Q: How can a small helical binder grip shikimate kinase at a site that mixes aromatic rings with charged and polar groups? It has to cover greasy surface without stranding the polar atoms it takes out of water.

The target is: MKLVIIFGPQASGKMTIGHALEKSTELKLFHNHMTIELLAPYFGFSSEMWRLATKFRQEIFEAAADSGLYGMIFTYVWAFDLQNDWDYIDSVCTIIEERGGEVYFVELETALEERLERNKTPHRLQHKPSKRDTARSEQNLLTTMEQHRLNSHEGEITRERYIRIDNTHLSADEAAQRIKEEFQL

The starting binder is: GKMTAKDKKKVARMKELFQELLDAAGEEDIDPGVLVMAKQKDPEELYKMVKDMNSDEAVYVFDQVSEALENAGLPHKVKEFGKVLFELRE

A model of the two together, with the target as the first chain:
Amino acid sequence: MKLVIIFGPQASGKMTIGHALEKSTELKLFHNHMTIELLAPYFGFSSEMWRLATKFRQEIFEAAADSGLYGMIFTYVWAFDLQNDWDYIDSVCTIIEERGGEVYFVELETALEERLERNKTPHRLQHKPSKRDTARSEQNLLTTMEQHRLNSHEGEITRERYIRIDNTHLSADEAAQRIKEEFQL
Amino acid sequence: GKMTAKDKKKVARMKELFQELLDAAGEEDIDPGVLVMAKQKDPEELYKMVKDMNSDEAVYVFDQVSEALENAGLPHKVKEFGKVLFELRE
Repeated sequence: MKLVIIFGPQASGKMTIGHALEKSTELKLFHNHMTIELLAPYFGFSSEMWRLATKFRQEIFEAAADSGLYGMIFTYVWAFDLQNDWDYIDSVCTIIEERGGEVYFVELETALEERLERNKTPHRLQHKPSKRDTARSEQNLLTTMEQHRLNSHEGEITRERYIRIDNTHLSADEAAQRIKEEFQL
Repeated sequence: GKMTAKDKKKVARMKELFQELLDAAGEEDIDPGVLVMAKQKDPEELYKMVKDMNSDEAVYVFDQVSEALENAGLPHKVKEFGKVLFELRE
């Protein structure tokens, strides 16, 4: 099984590129919100909910890796200054690789000005956010990047199956095509 | 890890922000996920809830709490909540 992990800061295009890659390959998109949306109505954002969400994702990755599934796409906001995120991604890689699968790392790098502009354009989700929703979303993006480093330093990721894509001037389809060609997906 | 003195201060501040939310909004108007965190009275458990998140989950929670604060008429508290949340995870 092939696991493609697309990571980058908010509004870097992880979801839109994930959808484009899903449409042009046999990969299936599996994003983190699916387990949260399943569990949060019953448990809220409790420690039990985080435990179950982590366990369900683990079991889904195990089952996928043992199946005939071609592969999956997973999206992640990775804080490279936090060991917890490194440990989590390593645990996912171990699950897949111990079962004979392959993990592909796609880092998105997007200029801040373009991320702020993309944050204002909701058409990819078929919803029109209010002006108030846009201001809140922009504030959240800026607050998060102020607190954590959301792109790796050169050479910090040492895996061979790794690409860093500056997608500032690329469409989601163009970025997805580069990923597909790079990794022969 | 054990809570440091700085961690205890930040957890206390997070509890204050959640109390402002609870005072400003009816519970039926607050996202159920946020409500569970907001009503947690044990500072050690609230700290654990935050530390158990990875960064992708923390960004998700920040978006949900931000919406709740804005809907409660507290948009000016959003940045401070985010800062406290992410600093606790360091």

A: Each mutant edits the binder and is compared with the reference, the best design so far. All structures and binding effects here are computed, and only experiments could confirm them.

Q: Is binding better after Phe62Val+Glu67Ala, or not?

A: Not better; it is predicted to be about the same. Val62 keeps touching the target's Asn140 but no longer reaches Thr143, while Ala67, like the glutamate, rests against the target's Arg136. Smaller side chains seem tolerable here. The starting design remains the reference.

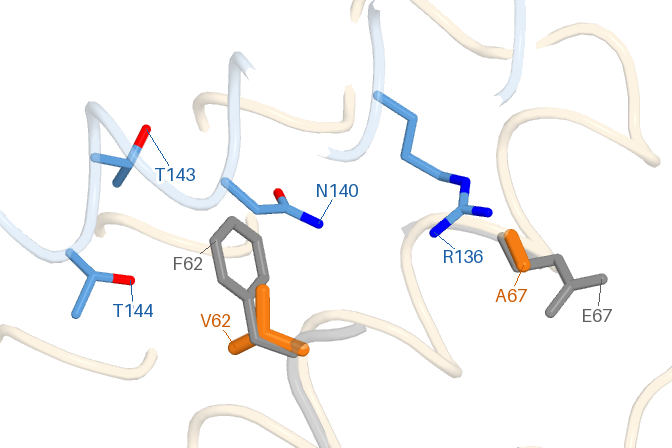
Phe62Val+Glu67Ala beside the target's Arg136, Asn140 and Thr143, with old side chains gray, new ones orange and target residues blue. These views use one predicted model apiece and draw its polar contacts as dashes; some don't hold up in repeat predictions, and the text doesn't count them.

Q: How does Glu57Tyr rate for affinity: positive, negative or null?

A: Negative, in the prediction. The binder's Glu57 lies against the target's Trp50 and forms a salt bridge with the target's Arg57. Tyrosine touches more of the target, including Ile36 and Ala53, and hydrogen-bonds to Thr54, but it has no charge to offer the arginine. The binder's Asp56 picks up that pairing, yet the trade apparently falls short.

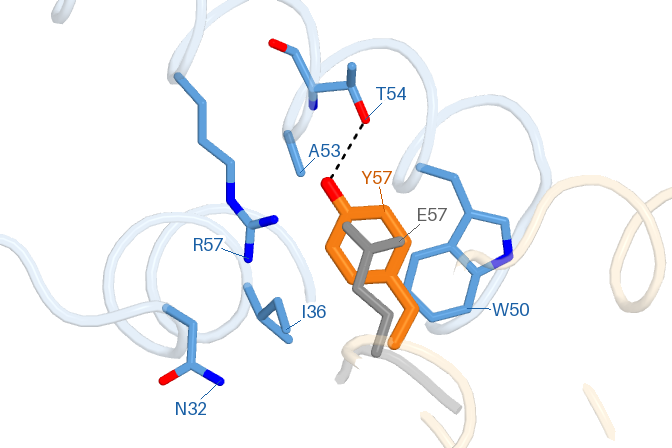
Glu57Tyr among the target's Ile36, Trp50, Ala53, Thr54 and Arg57.

Q: Can I order Glu45Arg+Glu57Met without worrying about losing binding?

A: No, predicted binding drops sharply. Met57 stays on the target's Trp50 but gives up the salt bridge. The binder's Glu45 hydrogen-bonds to the target's Ser47, whereas Arg45 finds no lasting partner. The binder's Glu70 also loses its salt bridge to the target's Arg136. The blame cannot be divided between the edits.

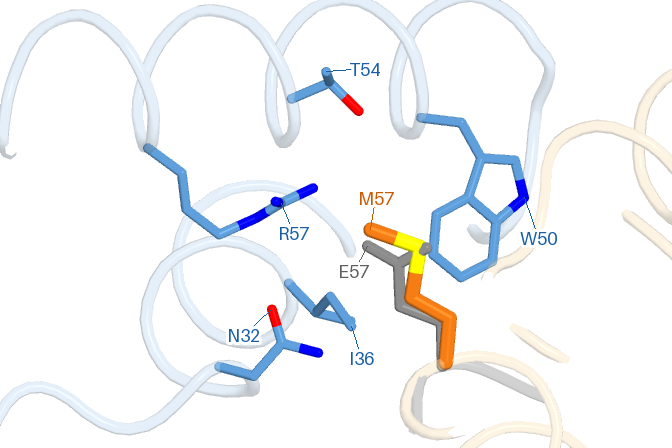
Glu57Met near the target's Trp50 and Arg57.

Q: What is the verdict on Val36Thr+Glu67Lys?

A: Beneficial, as modelled, and this becomes the reference. The contacts don't explain why. Thr36 sits against the target's Gly44 just as valine does, and Lys67 still leans on the target's Arg136, now bringing like charges together. Neither edit can be credited alone.

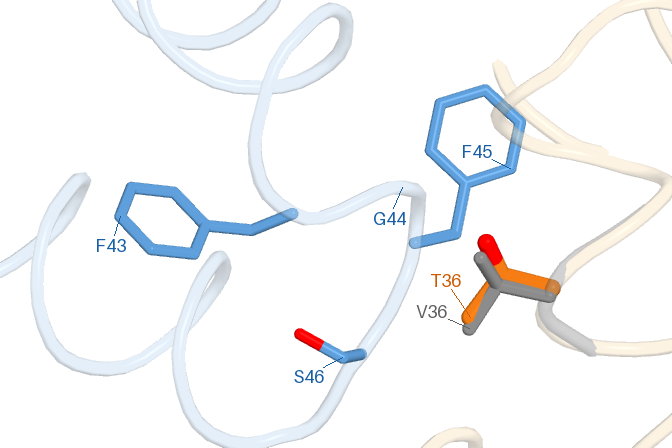
Val36Thr beside the target's Phe43, Gly44, Phe45 and Ser46.

Q: Should Glu57Gln+Val61Ala be avoided?

A: Yes, computed binding falls steeply. Glutamine has nearly the shape of glutamate but no charge, and it loses both the salt bridge to the target's Arg57 and contact with Ile36. Ala61 still meets the target's Phe45 and Trp50, though with less hydrocarbon than valine offers. Either change could be costly.

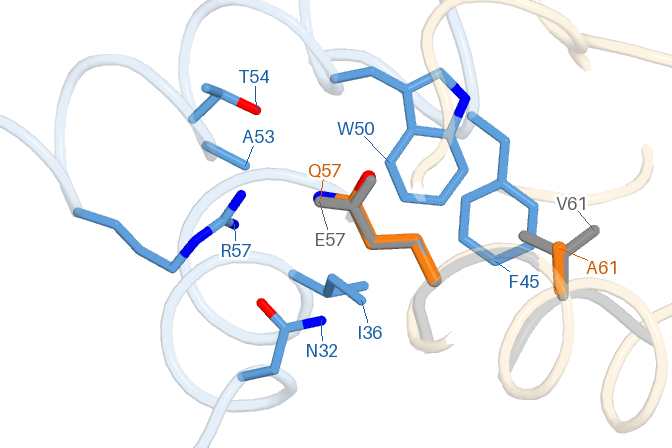
Glu57Gln+Val61Ala with the target's Ile36, Phe45, Trp50 and Arg57.

Q: Does Glu57Asp+Glu90Arg improve complementarity with the target?

A: Yes, binding is expected to improve, and both edits join the reference. The shorter Asp57 lets go of the target's Ile36 but keeps Trp50 and the salt bridge to Arg57. At the binder's tail, Glu90 only touches the target's Leu82; Arg90 adds a salt bridge to Asp81 and a hydrogen bond to the Gln147 backbone. Adding polar partners while keeping the existing charge pair plausibly helps, though the edits' shares are unknown.

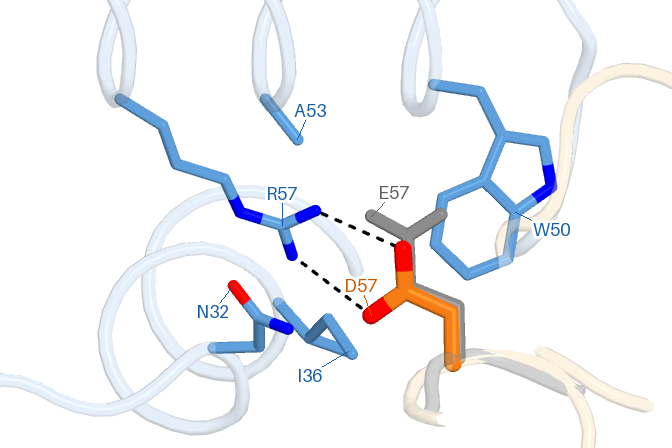
Glu57Asp near the target's Ile36, Trp50 and Arg57.

Q: Is binding any better after Asp56Ser+Arg89Val?

A: No, the prediction hardly moves, so the reference stays. Ser56 drops aspartate's hydrogen bond to the target's Asn32 but preserves the contact with Tyr76 and the bond to the Val77 backbone. A small hydroxyl can seemingly do much of this job. The binder's residue 89 only grazes the target in either form.

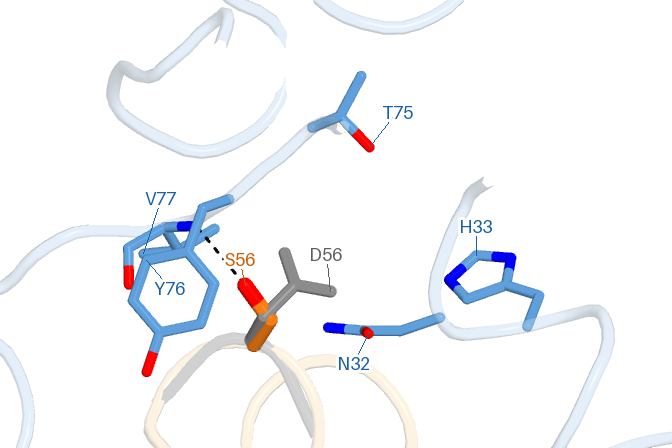
Asp56Ser beside the target's Asn32, Tyr76 and Val77.

Q: Is Asp57Leu positive, negative or null for affinity?

A: Negative, according to the model. Leucine fits against the target's Ile36 and Trp50 but leaves Arg57 without its salt bridge. Since this edit comes alone and leucine is close to aspartate in shape, it suggests that charge matters more here than greasy contact.

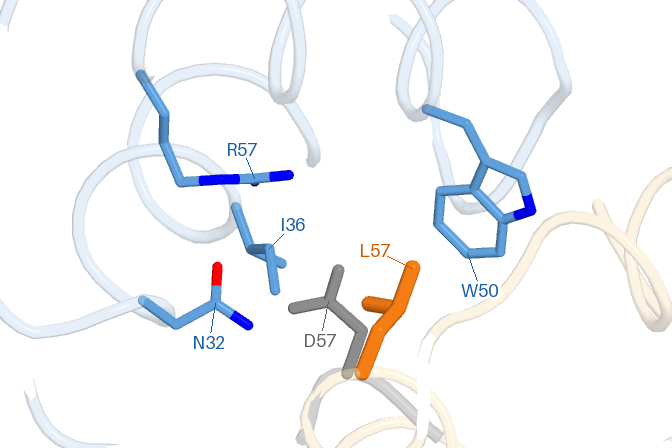
Asp57Leu with the target's Ile36, Trp50 and Arg57.

Q: Can I order Asp56Arg without risking binding?

A: No, binding is predicted to drop. The binder's Arg56 trades hydrogen bonds to the target's Asn32 and Val77 backbone for one to the Thr75 backbone, and puts a positive charge near the target's Arg57. Given the tolerated serine mutant, bulk or repulsion seems likelier to be the problem than losing the acid.

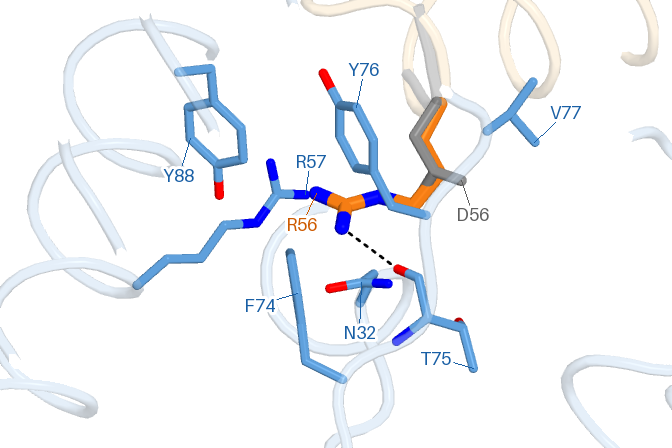
Asp56Arg among the target's Asn32, Arg57, Thr75, Tyr76 and Val77.

Q: And the verdict on Ser55Arg+Lys79Met?

A: Strongly detrimental, in the calculation. The binder's Ser55 hydrogen-bonds to the target's Asp85 through both backbone and side chain. Arginine might look like a natural partner for that acid, but it merely lies against Asp85 and His148. Met79 reaches the target's Asn140, where lysine is scarcely engaged. Farther off, the binder's Gly33 loses its backbone bond to the target's Phe45. Losing the serine's close fit may unsettle the interface, but neither edit is isolated.

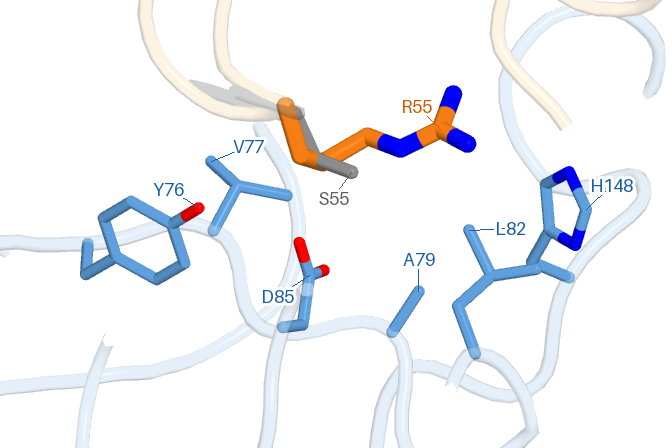
Ser55Arg near the target's Asp85 and His148.

Q: Should I avoid Phe86Tyr+Glu87Asp?

A: Yes, modelled binding weakens. The binder's Phe86 lies across the target's Thr144, Gln147 and His148. Tyrosine swaps Gln147 for Met145 and gains no hydrogen bond for its hydroxyl, which may be a cost. Asp87 loses glutamate's faint touch on the target's Gln147, so it could contribute too.

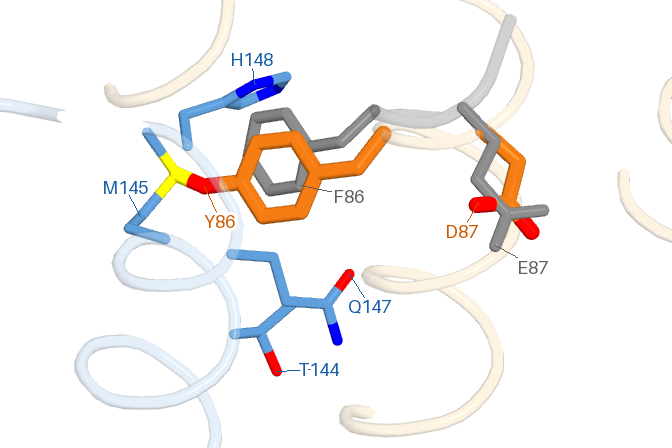
Phe86Tyr+Glu87Asp beside the target's Thr144, Met145, Gln147 and His148.

Q: Does Met37Tyr+Met49Val make a better fit?

A: No, predicted binding is essentially unchanged, and the reference stands. Tyr37 keeps methionine's contact with the target's Phe45 and adds a hydrogen bond to Trp50, while the binder's residue 49 shifts from the target's Ser46 to Ser47. The extra bond brings no evident net gain.

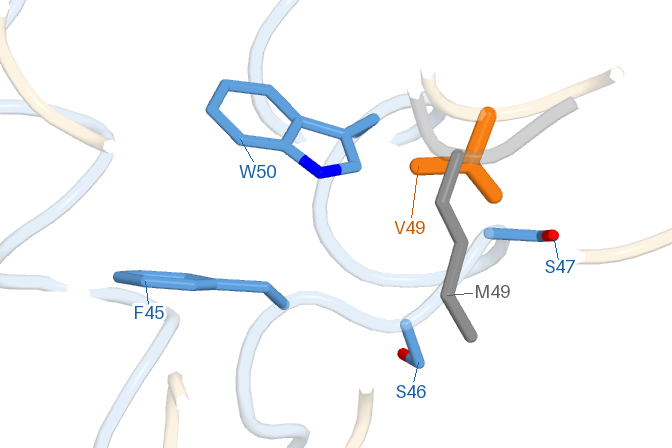
Met49Val near the target's Phe45, Ser46, Ser47 and Trp50.

Q: Is binding better after Gln64Ala, or not?

A: Better, by prediction, and it becomes the reference. Both side chains touch the target's Phe45, but alanine favors a helix and holds no polar amide against the ring. The binder's Met49 now also reaches the target's Phe45 and Trp50, and its Arg89 bonds to the target's His148. The trimmed side chain may let the surfaces settle together.

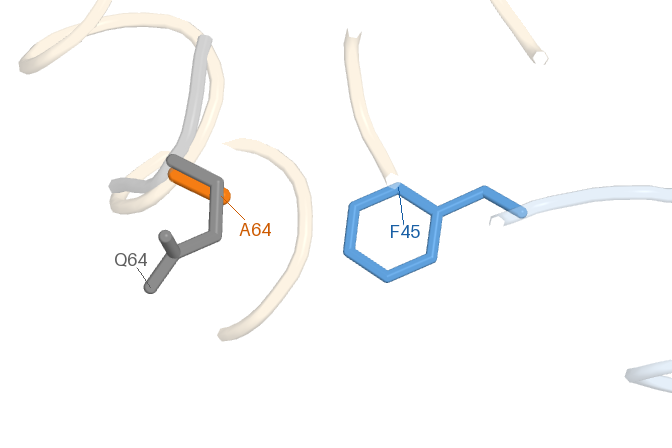
Gln64Ala against the target's Phe45.

Q: How would you rate Asp52Leu+Val59Ile?

A: Null for predicted affinity, so neither is kept. Leu52 meets the target's Ser47 and Trp50, where aspartate only brushes Asn84. Ile59 extends valine's contact with the target's Gln10 to Val77 and Thr144. However, the binder's Met49 leaves the target's Phe45 and Trp50, so gains and losses may cancel.

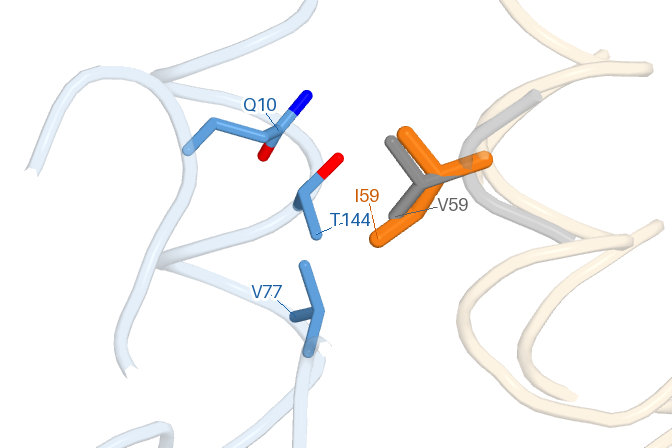
Val59Ile, from the paired mutant, with the target's Gln10, Val77 and Thr144.

Q: Can I order Val59Ile alone without losing binding?

A: Yes, binding is predicted to hold steady. Isoleucine again adds the target's Val77 and Thr144 to Gln10. There seems to be room for the extra carbon but little reward, and the reference keeps valine.

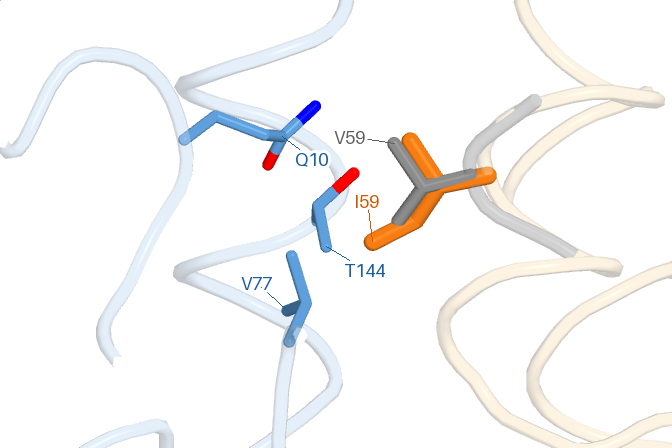
Val59Ile alone, with the target's Gln10, Val77 and Thr144.

Q: Which design comes out best?

A: The one carrying Val36Thr+Glu57Asp+Gln64Ala+Glu67Lys+Glu90Arg, which is predicted to bind far better than the start, with a confidently modelled interface.

Its sequence is: GKMTAKDKKKVARMKELFQELLDAAGEEDIDPGVLTMAKQKDPEELYKMVKDMNSDDAVYVFDAVSKALENAGLPHKVKEFGKVLFELRR

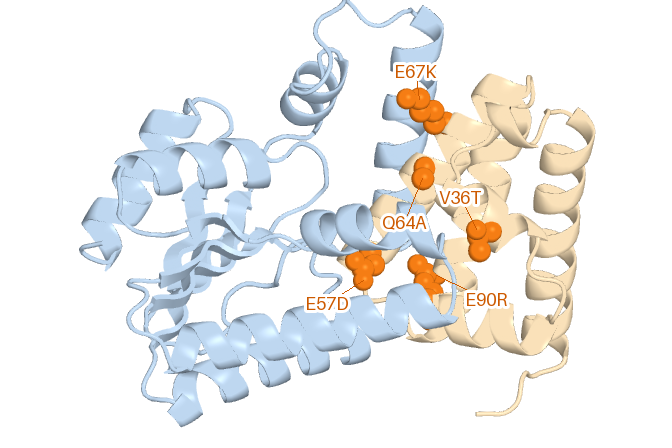
The final complex, with the target pale blue, the binder pale orange and side chains that differ from the start as orange spheres.

Q: So what does this target want from a binder?

A: The predictions most clearly favor an acid at binder position 57, paired with the target's Arg57. They favor nonpolar cover for the target's Phe45 and Trp50, supplied by the binder's Met37, Met49, Val61 and a small Ala64, alongside the unvaried Tyr60. Binder positions 55 and 56 appear to suit short hydrogen-bonding side chains, facing the target's Asp85 and Val77 backbone respectively.

Paired edits give more tentative support to keeping the binder's Phe86 and adopting Thr36, Lys67 and Arg90; in the final model, Arg90 retains only its bond to the target's Gln147 backbone. The predictions argue against uncharged residues at binder position 57, against arginine at 56 and probably 55, and against assuming that more contact means tighter binding.